Shaping a nanobody against a four-helix bundle

The target is a four-helix bundle protein from Marinilabiliales, possibly one domain of a larger chain. The site is a largely helical surface with an adjoining loop, mixing hydrophobic, polar and charged side chains. All structures and outcomes here are computed, and none has been checked by experiment.

Target sequence: MKNYPHSSFFDFESLELYKKSLDFTDFVYDLIIRFPKEERFELGSQLNRAATSISLNIAEGCGESIPLSLRYLRIVRGSIRECLASSTIAFRRNYIDEQSYIEARTSLTELSKLAAGYKKFLNRKLNK

Starting nanobody: QVQLQESGGGLVQAGGSLRLSCAASGNIFSINAMGWYRQAPGKEREFVAGILGRLIFYADSVKGRFTISRDNAKNTVYLQMNSLKPEDTAVYYCAASLYTSPGRYWGQGTQVTVSS

Residues are numbered sequentially along each chain, without an antibody numbering scheme. At the start, the binder's CDR1 lies against target Ser45, Asn48 and Arg49, CDR2 covers Tyr29, Ile32 and Arg40, and CDR3 reaches Thr52 and Leu56. The framework meets target Lys37 and the loop residues Phe41 and Glu42. Each variant is compared with the working design, the best so far, which is initially the starting nanobody.

Y99W, in CDR3, is predicted to bind worse. Binder Tyr99 rests on target Thr52 and Leu56, and with tryptophan the complex has no reliable placement. The larger ring may fit this surface poorly.

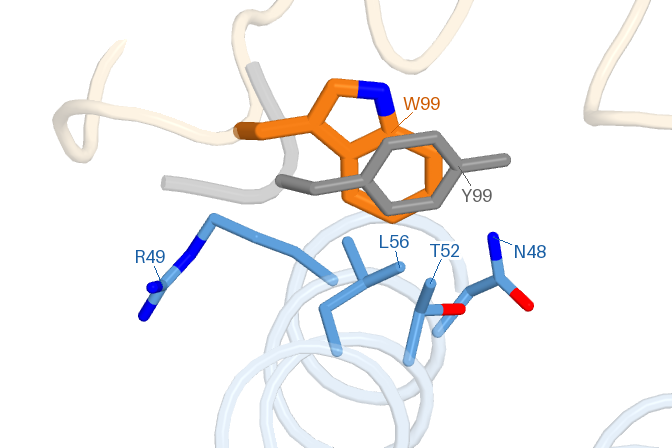
Y99W near target Arg49, Thr52 and Leu56, with the old side chain gray, the new one orange and target residues blue. Here and below, any dashes link polar atoms that lie close in one sampled model; the description keeps to bonds found in a majority of the models.

G53M, in CDR2, is also predicted to bind worse. The glycine only grazes target Tyr29, and the methionine variant gives no dependable pose, so the contacts cannot say why.

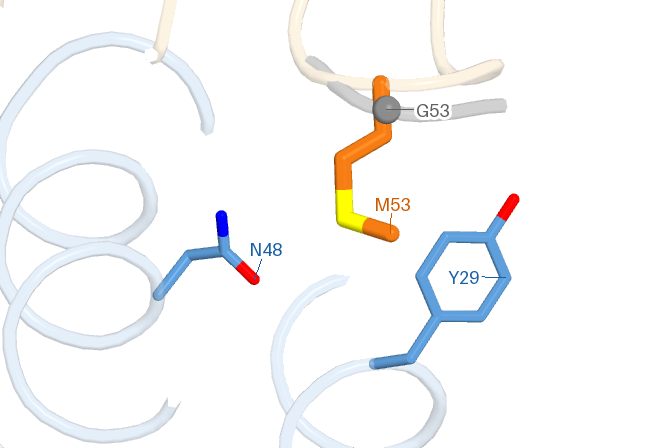
G53M beside target Tyr29 and Asn48.

With F57Q/P102D, predicted binding is far worse. Phe57 in CDR2 lies against target Arg40, while Pro102 in CDR3 brushes Arg49. The variant's placement is uncertain, and either mutation could be responsible.

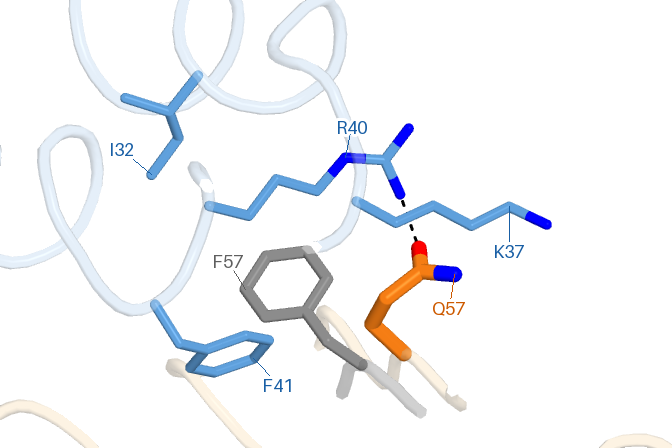
F57Q among target Ile32, Lys37, Arg40 and Phe41.

G53V/R54P is predicted to bind far worse, with no convincing pose. Both positions face target Tyr29, with binder Arg54 packed against it. A branched residue followed by proline restricts the backbone, which may distort CDR2.

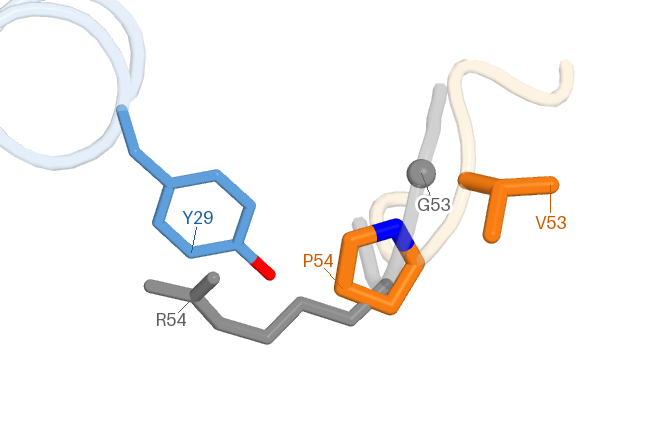
G53V/R54P next to target Tyr29.

Y99L leaves predicted binding about the same. Leucine keeps the contact with target Thr52 and trades Leu56 for Arg49, while framework Phe47 picks up target Glu38. An aromatic ring seems dispensable here, but the working design keeps its tyrosine.

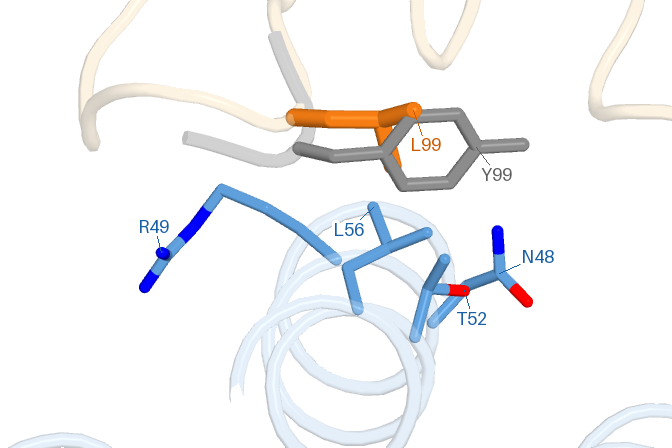
Y99L with target Asn48, Arg49, Thr52 and Leu56.

For N32Y/G103T, the prediction is far worse binding. Asn32 in CDR1 hydrogen-bonds to target Ser45 and Asn48 and leans on Arg49, while Gly103 in CDR3 skims Gln46. Both replacements add bulk, so crowding is plausible, though no trustworthy pose shows it.

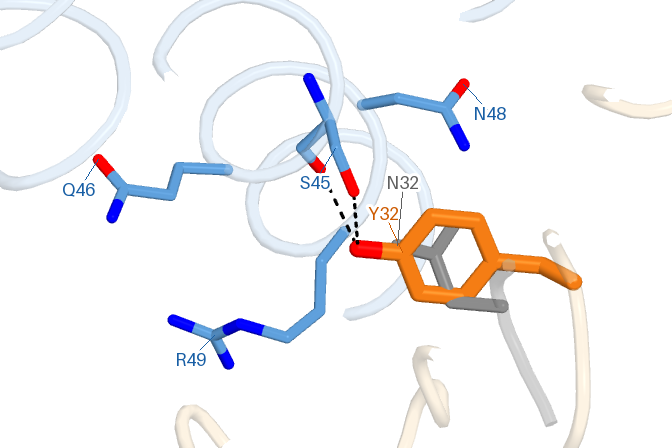
N32Y facing target Ser45, Gln46, Asn48 and Arg49.

P102A/G103N is predicted to bind about as well as the working design and is not kept. Where proline brushed target Arg49, Ala102 makes a backbone hydrogen bond to Gln46. Asn103 finds no steady partner. This edge of CDR3 appears to tolerate some change.

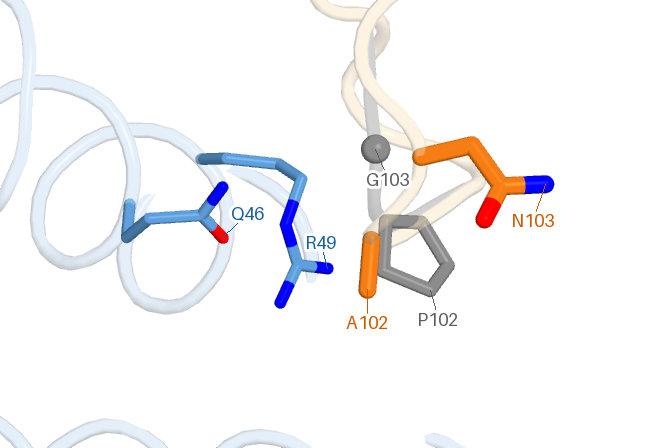
P102A/G103N near target Gln46 and Arg49.

L52Y/F57Y, both in CDR2, is predicted to bind far worse and cannot be placed with confidence. Binder Leu52 nestles among target Ile32, Ser45 and Asn48, where tyrosine may be too large. The hydroxyl added to the ring that met Arg40 could also matter.

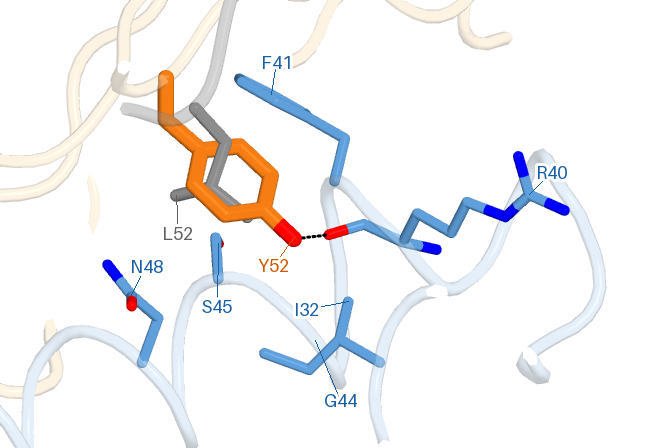
L52Y amid target Ile32, Arg40, Phe41, Ser45 and Asn48.

N32T/G53M/F57E is predicted to bind better and becomes the working design. Thr32 gives up the asparagine's hydrogen bonds and packs against target Thr52. Met53 lies on Tyr29. Glu57 forms a salt bridge with Arg40, which phenylalanine cannot do, and also packs against Lys37 and Phe41.

Nearby contacts shift too. Binder Ala33 and Tyr37 stop packing on target Phe41, Tyr37 hydrogen-bonds to its backbone, and Leu52 gains contact with Tyr29 and Phe41. An acid suits this basic patch, but no mutation can take sole credit. G53M alone was unfavorable, so its effect seems to depend on its neighbors.

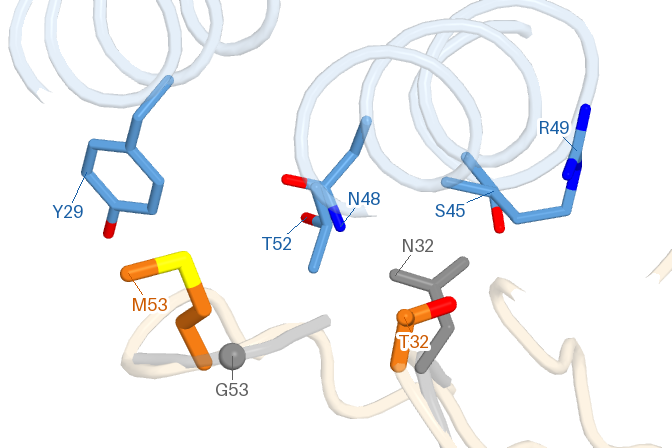
N32T and G53M with target Tyr29, Ser45, Asn48, Arg49 and Thr52.

S101A, in CDR3, makes little difference to predicted binding and is set aside. The serine's backbone hydrogen bond to target Arg49 fades to a glancing contact, suggesting that the bond contributes little.

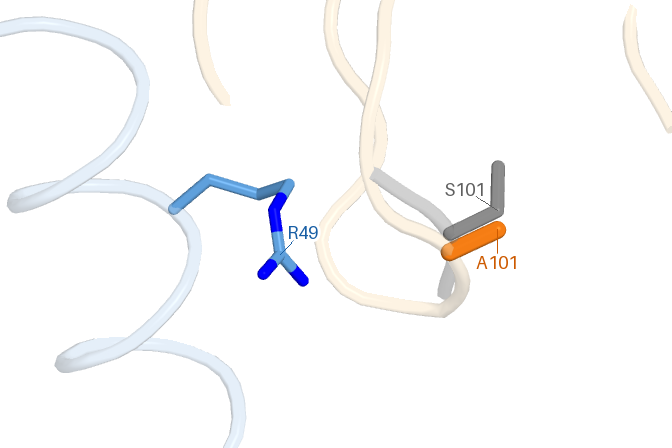
S101A beside target Arg49.

Predicted binding is far worse with T32E/S97D/S101Y, whose pose is unresolved. The mutations alter the binder residues that pack on target Thr52 and hydrogen-bond to Ser45 and Arg49, respectively. New charges and a large ring arrive together, so their effects cannot be separated.

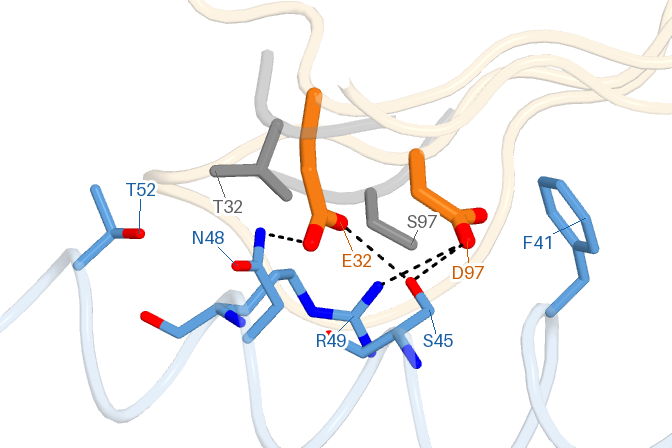
T32E and S97D near target Phe41, Ser45, Asn48, Arg49 and Thr52.

A33V/L98R is likewise predicted to bind far worse, without a credible pose. Ala33 in CDR1 lightly touches target Phe41 and Ser45, and Leu98 in CDR3 grazes Arg49. Valine may lack room, or the new arginine may be repelled by Arg49.

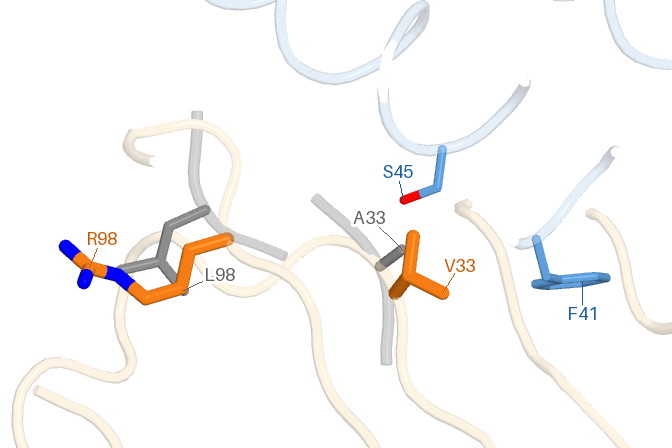
A33V/L98R with target Phe41 and Ser45.

Y58D/S101Q is predicted to bind much as the working design does and is not adopted. In CDR2, Asp58 turns a faint contact with target Lys37 into a salt bridge and a backbone hydrogen bond, while Gln101 loses the bond to Arg49. An added charge pair need not bring a net gain, perhaps because exposed charges are already well solvated.

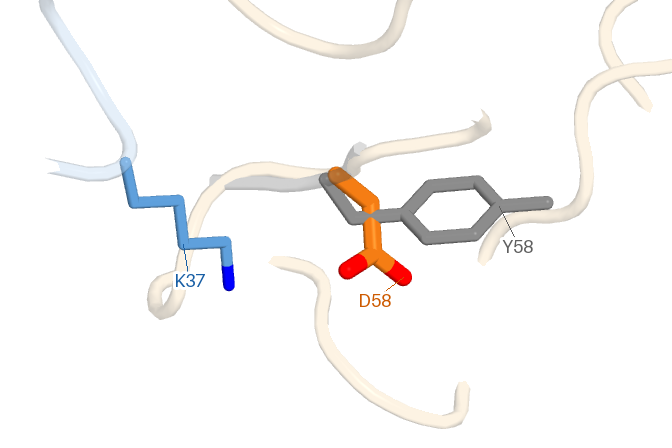
Y58D beside target Lys37.

L98I/R104K, both in CDR3, is predicted to bind better and is carried forward. Isoleucine grazes target Arg49 as leucine did, and lysine preserves the salt bridge with Glu42. Binder Ser101 even loses its backbone bond to Arg49. The contacts do not explain this improvement.

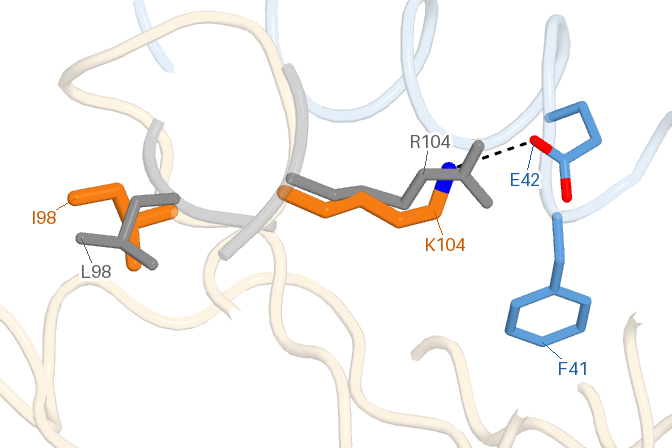
L98I/R104K with target Phe41 and Glu42.

G50S, at the base of CDR2, is predicted to bind far worse. The glycine just touches target Phe41, and serine leaves the binder without a well-defined placement. Even a small side chain may take space that the target's ring needs.

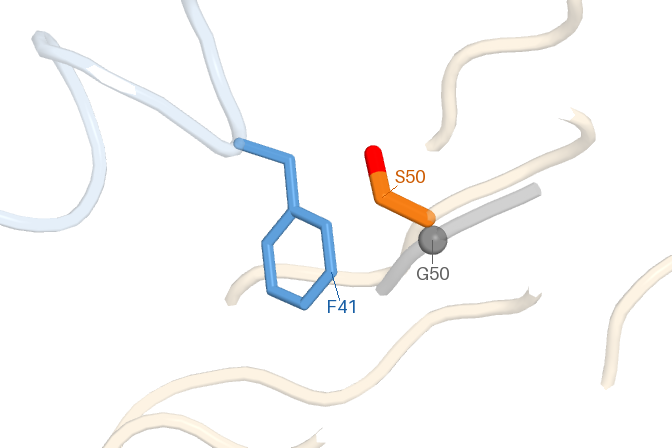
G50S next to target Phe41.

G50D/I98T also gives far worse predicted binding and no secure pose. Aspartate brings bulk and charge toward target Phe41, consistent with a need for glycine there. The polar threonine, replacing a residue that grazes Arg49, may contribute too.

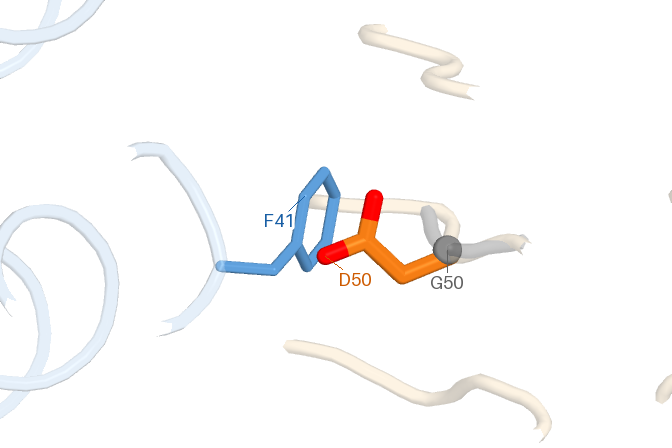
G50D near target Phe41, with the variant laid onto the earlier design's pose.

S97E, in CDR3, is predicted to bind better and becomes the working design. Glutamate keeps the hydrogen bond to target Ser45 and adds packing against it. Binder Leu52 and Glu57 now pack on target Ile32 and Lys37, respectively, and Tyr99 gains a backbone hydrogen bond to Ser53. The longer side chain may seat the interface more snugly. The shorter aspartate was tried only alongside other mutations, so the two acids cannot be compared directly.

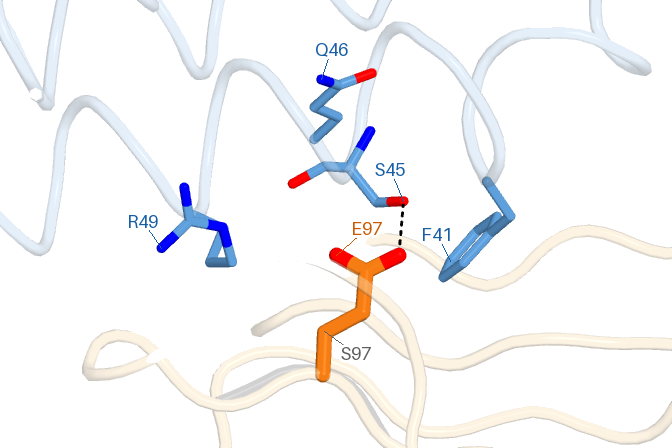
S97E among target Phe41, Ser45, Gln46 and Arg49.

The best design overall carries N32T/G53M/F57E/S97E/L98I/R104K. It is predicted to bind far better than the starting nanobody, with a confidently modelled interface.

Final nanobody: QVQLQESGGGLVQAGGSLRLSCAASGNIFSITAMGWYRQAPGKEREFVAGILMRLIEYADSVKGRFTISRDNAKNTVYLQMNSLKPEDTAVYYCAAEIYTSPGKYWGQGTQVTVSS

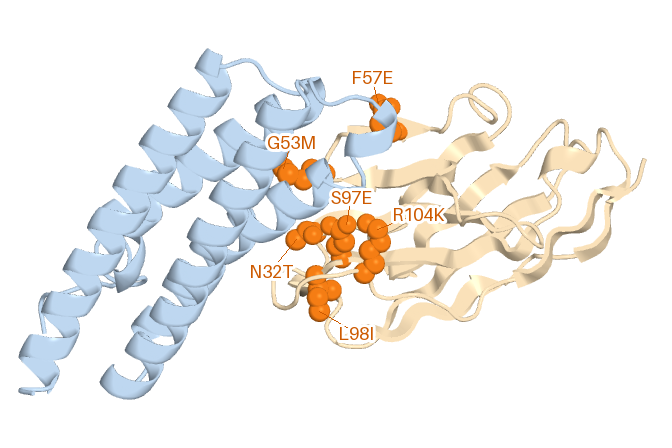
The final complex, with the target pale blue, the binder pale orange and side chains that differ from the start as orange spheres.

The predictions favor a binder that surrounds target Phe41 and covers Tyr29. Binder Phe47, Leu52 and Leu55 supply hydrophobic contact with Phe41, while Leu52, Met53 and Leu55 cover Tyr29. Glycine at position 50 appears to leave necessary room. Binder Tyr37 hydrogen-bonds to target Glu42 and the Phe41 backbone, and in the final model Lys104 bonds to that backbone in place of its earlier salt bridge.

Facing target Arg40 and Lys37, the favored design places the acids Glu57 and Asp60, although binder Lys63 remains close to the like charge of Lys37. Along the neighboring helix, it uses glutamate at 97 against target Ser45, a compact threonine at 32 against Thr52, and tyrosine at 99 over Thr52, Ser53 and Leu56, where leucine did about as well earlier. Positions 101 to 103 accept some substitutions without benefit.

The predictions argue most directly against a side chain at 50 and tryptophan at 99. Tyrosine at 32 or 52, proline at 54 and arginine at 98 also warrant caution, though each was seen only in combination. Methionine at 53 is favored only together with Thr32 and Glu57.